The target is an antibiotic biosynthesis monooxygenase from Gammaproteobacteria.

Target sequence: MAVHVLLESKIKSGQADQAIAFIQQNLDNVRSFDGCSQVKVLFDEPKQTMLFDEIWNSPDHHQRYIESISKSGVMATLVGFLEAPPTVSYLYPSAL

Starting binder: MRKERLLKKLYLFGLTMTGFAPVRKSISKEEAKAIEKLAELDLEDVKKMDPEDLKILHEFARKVAKKYGTRERPFGLTEEDFKEIEKIIEKLSQ

Modelled complex:
Amino acid sequence: MAVHVLLESKIKSGQADQAIAFIQQNLDNVRSFDGCSQVKVLFDEPKQTMLFDEIWNSPDHHQRYIESISKSGVMATLVGFLEAPPTVSYLYPSAL
Amino acid sequence: MRKERLLKKLYLFGLTMTGFAPVRKSISKEEAKAIEKLAELDLEDVKKMDPEDLKILHEFARKVAKKYGTRERPFGLTEEDFKEIEKIIEKLSQ
């Protein structure tokens, strides 16, 4: 069953452009990762709050991606632009 | 099931939080060694963690959660999670 994964972050003051440039370099990797079917990157107006809005085949598929980027150093680089590590929510579609 | 899911949360928490510079700067030699062994494991192999390394990782995660919070989300470790992990470690150390 597909899962919607929301990663919410706060970007350090003045670092939005650098964060966006780094994310752009990694988008092909995440979008092509096994079990990923969607990645949208959303910002509030001042680009302080960033949301990754993703769809994965399962929480396990997303956890494998997180494991991969944690081991490769991609997560450490991303977090360097942020006030704290992202929060992660797993949400499922409803009949509504 | 519950046990494996908790160990996966602890594993991922350990891997992700060491990327956060303030956390990385506070890591002891013992914590660093346990975390290096995490990098050699796969997510599917969390049950294979050495009980002594698991104990170190558990104590590390509690320290980090006390300072920064764990959030109440899927990767977040609750106080109840820490208590359950403690029981798992006790059983593995018999």

Every structure and binding outcome here is a computer prediction, and none has been measured.

Is changing the binder's leucine 15 to asparagine and glutamate 44 to serine a gain or a loss? A predicted loss. Leu15, in the first helix, rests against the target's Ser70, while loop residue Glu44 forms a salt bridge with the target's Arg64. Giving up nonpolar surface and a charge could each hurt, but the mutant cannot be placed reliably.

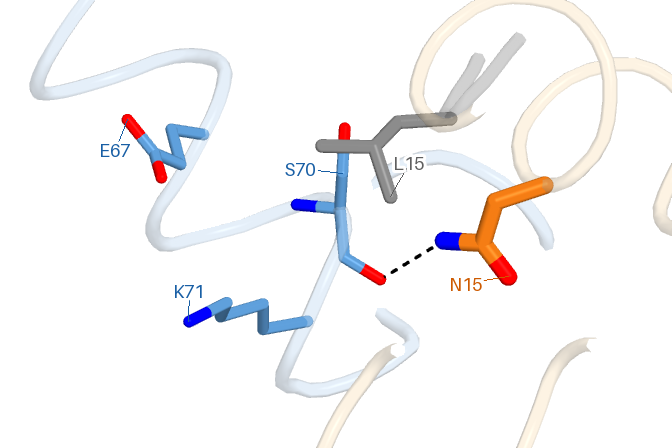
Leucine 15 to asparagine near the target's Glu67, Ser70 and Lys71, with old side chains gray, new ones orange and target residues blue. Only one of the repeated predictions is pictured each time, with dashes for its possible hydrogen bonds; a bond that most other predictions lack is treated as absent in the text.

What's the verdict on leucine 12 to methionine with arginine 73 to asparagine? Unfavourable, with much weaker predicted binding. In the first helix, Leu12 lies against the target's Gln63 and Glu67, and loop residue Arg73 grazes its Thr87 and Val88. The mutant's position is again too uncertain to show why.

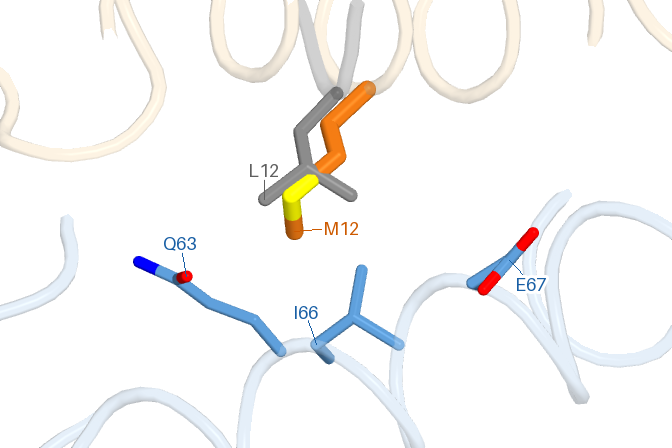
Leucine 12 to methionine near the target's Gln63, Ile66 and Glu67.

Does leucine 38 to arginine with proline 74 to alanine give the target a stronger partner? No, a weaker one is predicted. Leu38, in the third helix, has no lasting target contact, while loop residue Pro74 leans on the target's Val88. A charge at 38 might disturb the binder's fold, though no trustworthy complex emerges to support that.

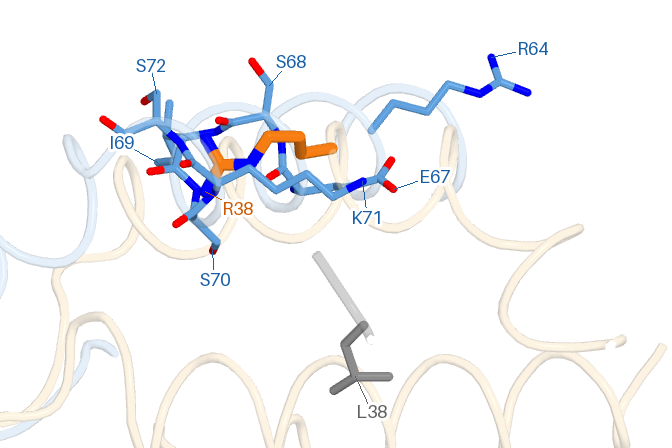
Leucine 38 to arginine, overlaid on the earlier pose, near the target's Arg64 and Glu67 through Ser72.

Would you call proline 74 to valine with glutamate 86 to leucine a gain or a loss? Seemingly a large loss in predicted binding. Glu86, in the fifth helix, has no regular target partner. Replacing proline may loosen the loop beside the target's Val88, but the docking is unreliable and either mutation could be responsible.

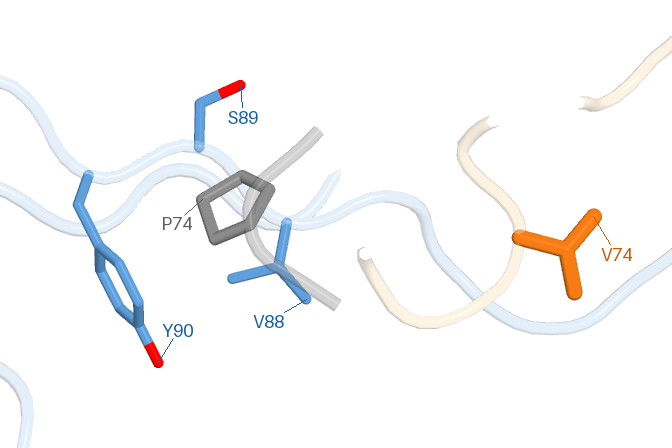
Proline 74 to valine, overlaid on the earlier pose, near the target's Val88, Ser89 and Tyr90.

How do you judge leucine 41 to isoleucine with proline 74 to alanine? Neutral, with predicted binding about unchanged. Loop residue 41 keeps its backbone hydrogen bond to the target's Lys71. Ala74 lets go of the target's Val88, but the binder's Glu72 gains a backbone bond there, and its Arg73 engages the target's Pro85 and Thr87. These may compensate, so Pro74 seems replaceable here. The starting design remains the current lead.

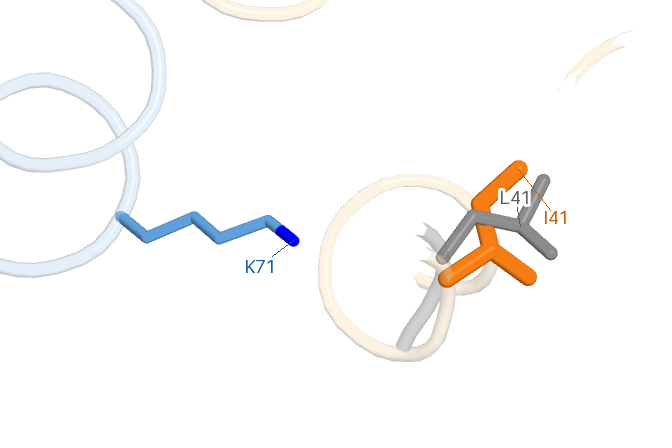
Leucine 41 to isoleucine beside the target's Lys71.

Does alanine 39 to leucine make a stronger partner? Yes, by prediction, and this mutant becomes the current lead. Ala39, in the third helix, hydrogen-bonds through its backbone to the target's Lys71, whereas Leu39 only brushes that residue. The contacts don't explain the gain.

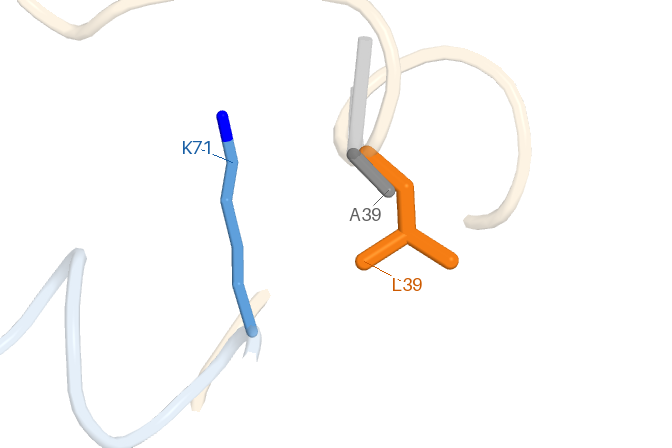
Alanine 39 to leucine beside the target's Lys71.

Is arginine 5 to glutamine a gain or a loss? Seemingly neither; the model calls it a wash. Neither side chain holds the target from this spot in the first helix. The binder's Leu12 and Thr16 pick up the target's Ile66 and Met75 without evident benefit, and Arg5 stays.

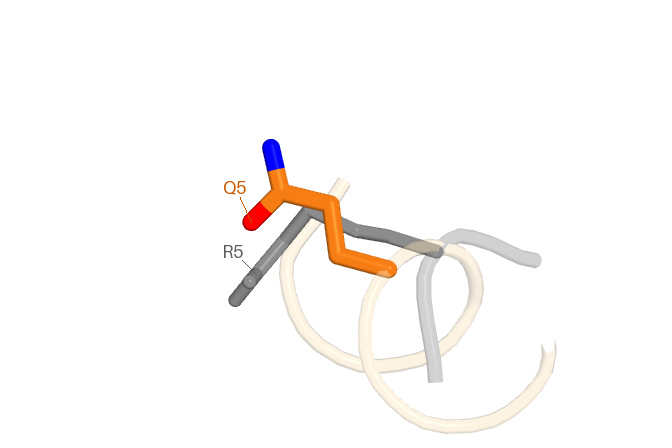
Arginine 5 to glutamine, with no target residue close enough to draw.

What's the verdict on leucine 39 to isoleucine with leucine 41 to serine? Unfavourable, as predicted binding weakens. Both new residues make backbone hydrogen bonds to the target's Lys71, so restoring that bond at 39 is no guarantee of improvement. The binder's Thr16 gains the target's Met75 and its Glu72 loses the target's Thr87, leaving the cause unclear.

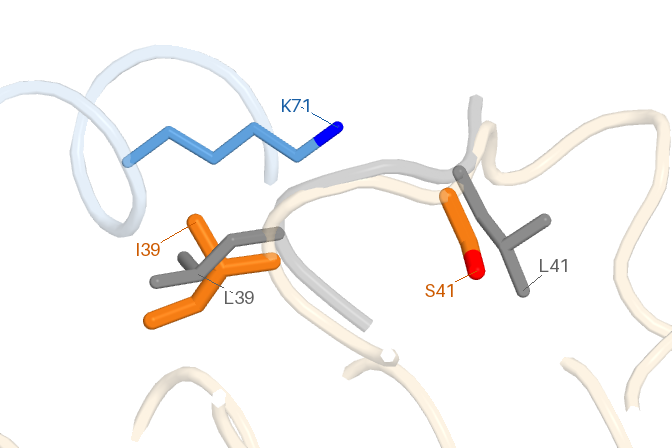
Leucine 39 to isoleucine and leucine 41 to serine beside the target's Lys71.

Does the target get a stronger partner from leucine 12 to valine with glycine 19 to alanine? Yes, a stronger one is predicted, and both mutations join the current lead. Val12 keeps the target's Gln63 and trades Glu67 for nonpolar Ile66. Further along the first helix, Gly19 only skims the target's Ala76 and Val79, while Ala19 settles against Met75 and Ala76. The binder's Thr16 gains the target's Met75 and Pro86, and its Phe75 gains a backbone bond to Val88, though Leu15 leaves the target's Lys71. The helix probably seats more snugly, but neither mutation can take sole credit.

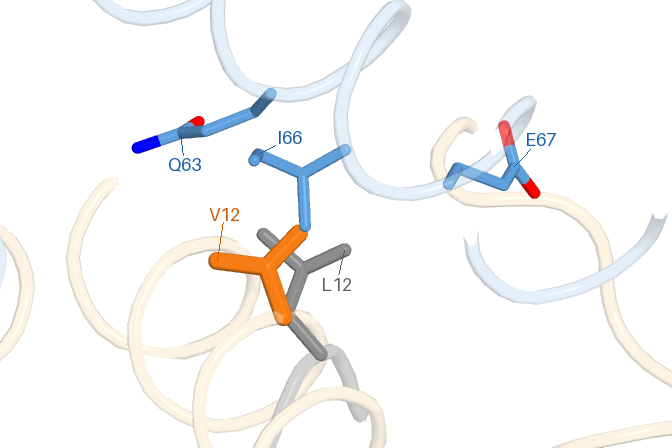
Leucine 12 to valine near the target's Gln63, Ile66 and Glu67.

Gain or loss for leucine 41 to threonine? A predicted gain, and Thr41 is carried forward. The backbone bond to the target's Lys71 persists, and the binder's Leu15 slips off the target's Glu67. Since isoleucine and serine keep that bond too, it cannot explain the improvement.

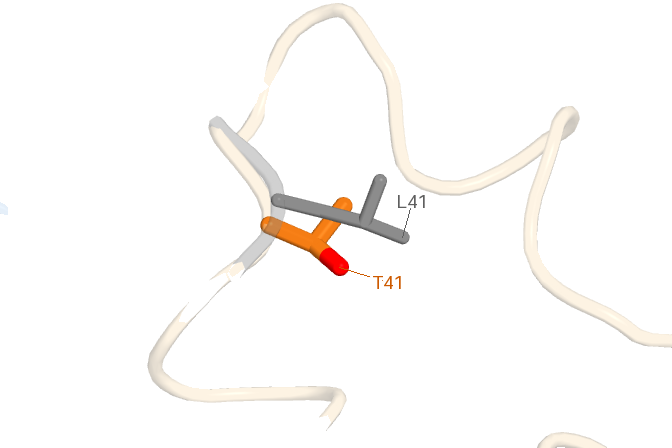
Leucine 41 to threonine, with no target residue close enough to draw.

What do you make of alanine 19 to glycine with phenylalanine 75 to methionine? Unfavourable, with far weaker predicted binding. From its loop, Phe75 covers the target's His62, Val88 and Tyr90, while its backbone bonds to Val88. The methionine reaches only the target's Pro86 and Val88 and lacks that bond. Gly19 gives up the close fit with the target's Met75 and Ala76, and Thr16 loses its hold on Pro86. Both mutations remove nonpolar contact, so both may contribute.

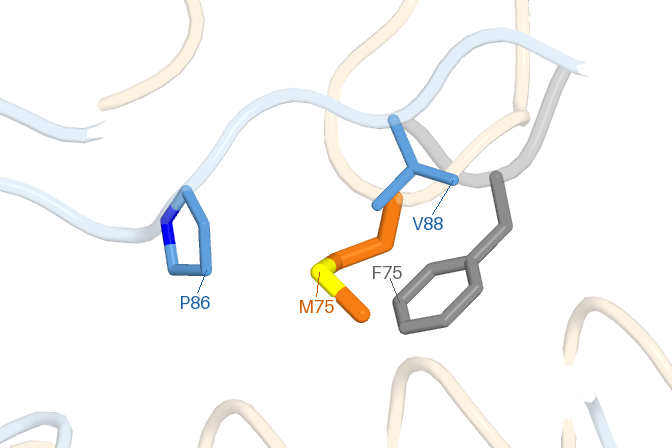
Phenylalanine 75 to methionine near the target's Pro86 and Val88, with the old binder overlaid on the new pose.

Does phenylalanine 75 to leucine make a stronger partner? No, the model expects a much weaker one. Leucine retains only its side-chain contact with the target's Val88, losing His62, Tyr90 and the backbone bond. As this mutation stands alone, it suggests that being hydrophobic is not enough: the broad, flat ring seems necessary to span the site.

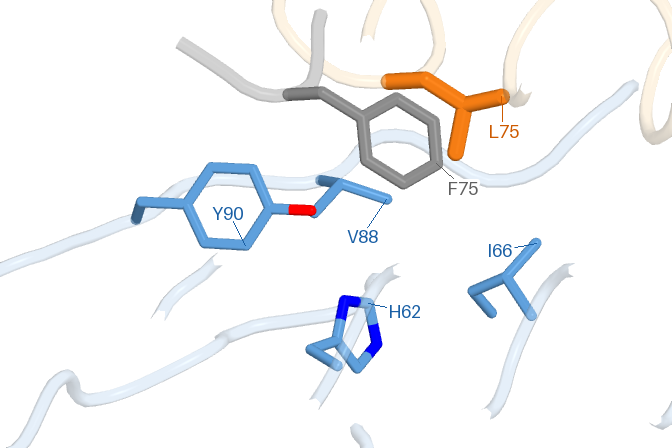
Phenylalanine 75 to leucine among the target's His62, Ile66, Val88 and Tyr90.

Is phenylalanine 20 to methionine with arginine 71 to alanine a gain or a loss? Seemingly a loss, going by the prediction. Phe20, just past the first helix, lies across the target's Val79, Glu83, Ala84 and Pro85, and methionine misses Glu83. Shortening the binder's loop residue Arg71 removes a salt bridge to the target's Glu8 and a hydrogen bond to its Ser89. The binder's Met17 also leaves the target's Pro85, though Tyr68 gains its Ala84. Either the lost ring or the lost charge could matter.

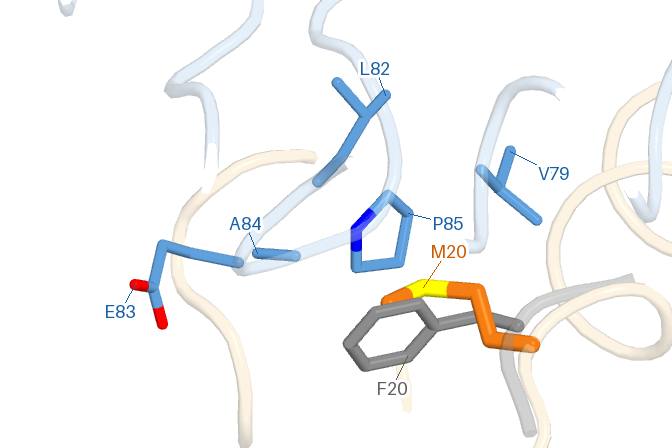
Phenylalanine 20 to methionine near the target's Val79 and Leu82 through Pro85.

What's the verdict on alanine 19 to phenylalanine? Unfavourable, with a steep fall in predicted binding. The ring still meets the target's Met75 and Ala76 and even adds Ser70. More contact need not mean a better fit, and this bulk probably crowds a space suited to a methyl group.

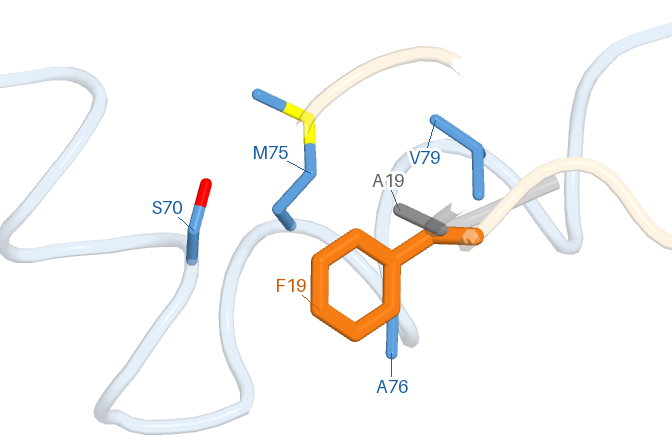
Alanine 19 to phenylalanine among the target's Ser70, Met75, Ala76 and Val79.

Does isoleucine 27 to leucine with arginine 73 to tyrosine yield a stronger partner? Yes, the model says so, and both enter the current lead. Loop residue 27 stays clear of the target, and Tyr73 just grazes its Val88, as arginine does. Elsewhere, the binder's Ala19 gains the target's Val79 and its Leu43 gains contact with Glu67. The benefit may be indirect, and it cannot be assigned to either mutation.

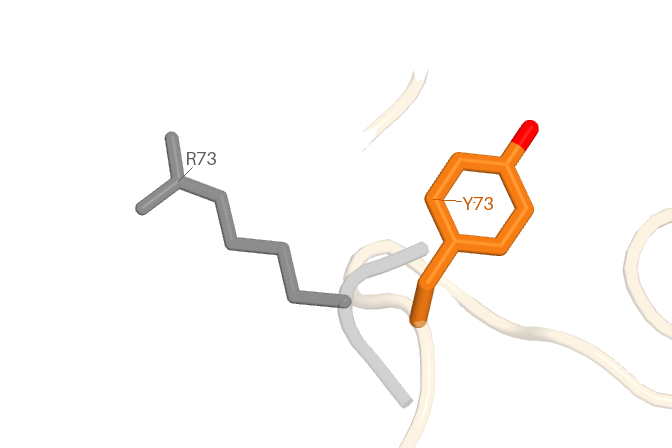
Arginine 73 to tyrosine, with no target residue close enough to draw.

Would you score lysine 47 to glutamate as a gain or a loss? Seemingly neither, as predicted binding holds level. This loop position has no persistent target contact with either charge, which likely explains the indifference. Lys47 stays.

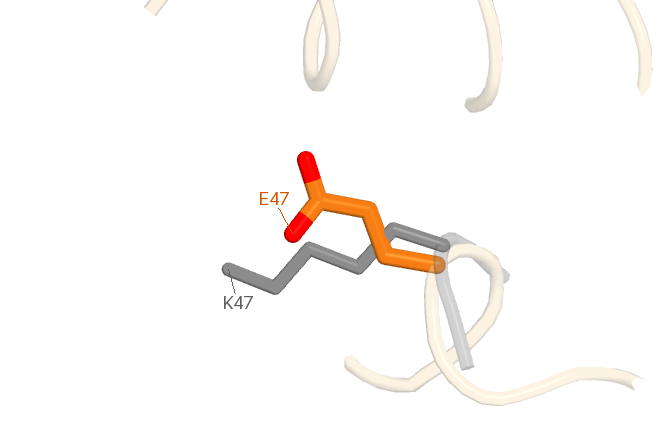
Lysine 47 to glutamate, with no target residue close enough to draw.

How do you judge tyrosine 73 to glutamine with phenylalanine 75 to glutamate? Unfavourable, with much weaker binding expected. Gln73 only skims the target's Pro86, Thr87 and Val88. Glu75 keeps the target's Tyr90 but loses His62, Ile66 and Val88, backbone bond included. Contacts from the binder's Thr16, Ala19 and Tyr68 also fall away. A charge should suit this largely nonpolar patch poorly, and the leucine mutant suggests that losing the ring could be enough.

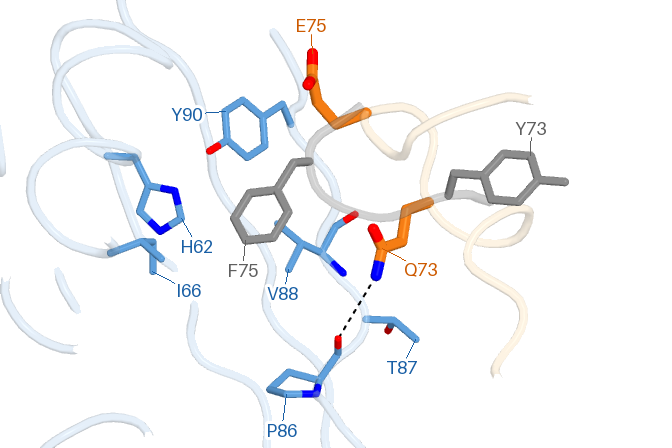
Phenylalanine 75 to glutamate and tyrosine 73 to glutamine near the target's His62, Ile66, Val88 and Tyr90.

In the current lead, does arginine 5 to glutamine make a stronger partner? No, an equivalent one is predicted. Gln5 now hydrogen-bonds to the target's Gln63 and the binder's Lys9 meets its Tyr90, while Leu43 loses side-chain contact with the target's Glu67. These shifts may cancel, and Arg5 is retained.

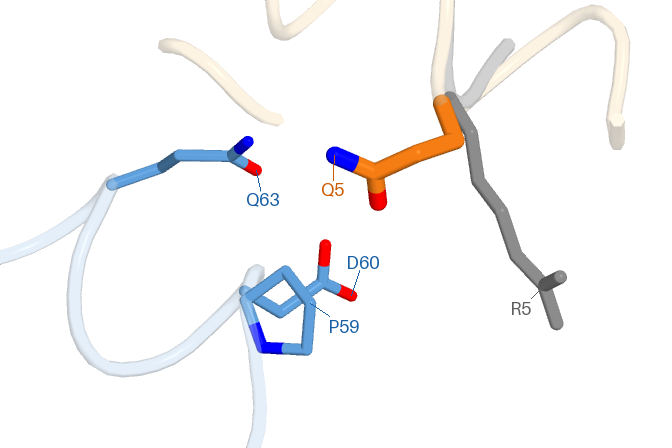
Arginine 5 to glutamine near the target's Pro59, Asp60 and Gln63.

The best design therefore carries Val12, Ala19, Leu27, Leu39, Thr41 and Tyr73. It is predicted to bind far better than the start, with a confidently modelled interface.

Final binder: MRKERLLKKLYVFGLTMTAFAPVRKSLSKEEAKAIEKLLETDLEDVKKMDPEDLKILHEFARKVAKKYGTREYPFGLTEEDFKEIEKIIEKLSQ

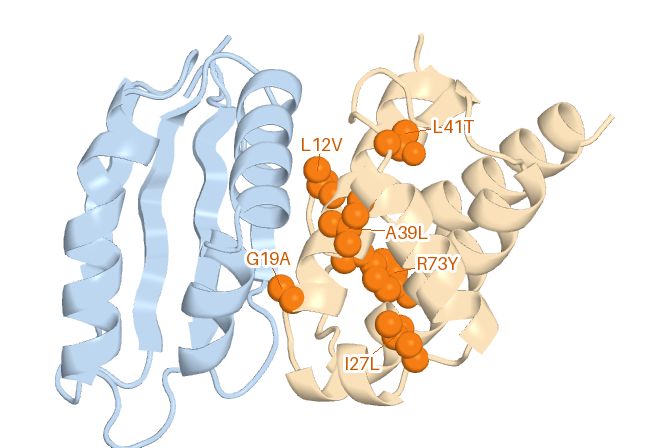
The final complex, with the target pale blue, the binder pale orange and side chains that differ from the start as orange spheres.

So what does this target want? The predictions most clearly favor phenylalanine at binder position 75, spanning the target's His62, Ile66, Val88 and Tyr90, and a small alanine at 19 against its Met75, Ala76 and Val79. On evidence from paired mutations, they also favor compact valine at 12, leucine at 15 and an aromatic ring at 20 over the target's Val79 and Pro85. Leu39 and Thr41 each help near the target's Lys71, for reasons the contacts leave open.

The modelled polar contacts, none tested alone, pair the binder's Lys8 with the target's Asp60, Asp42 with Lys71 and Glu44 with Arg64. The binder's Tyr11 hydrogen-bonds to the target's Glu67 and Lys71, and its Leu43 backbone to Glu67. The predictions argue against bulk at 19 and against trading the ring at 75 for an aliphatic or charged side chain, while the charge changes tried at 5 and 47 make little difference.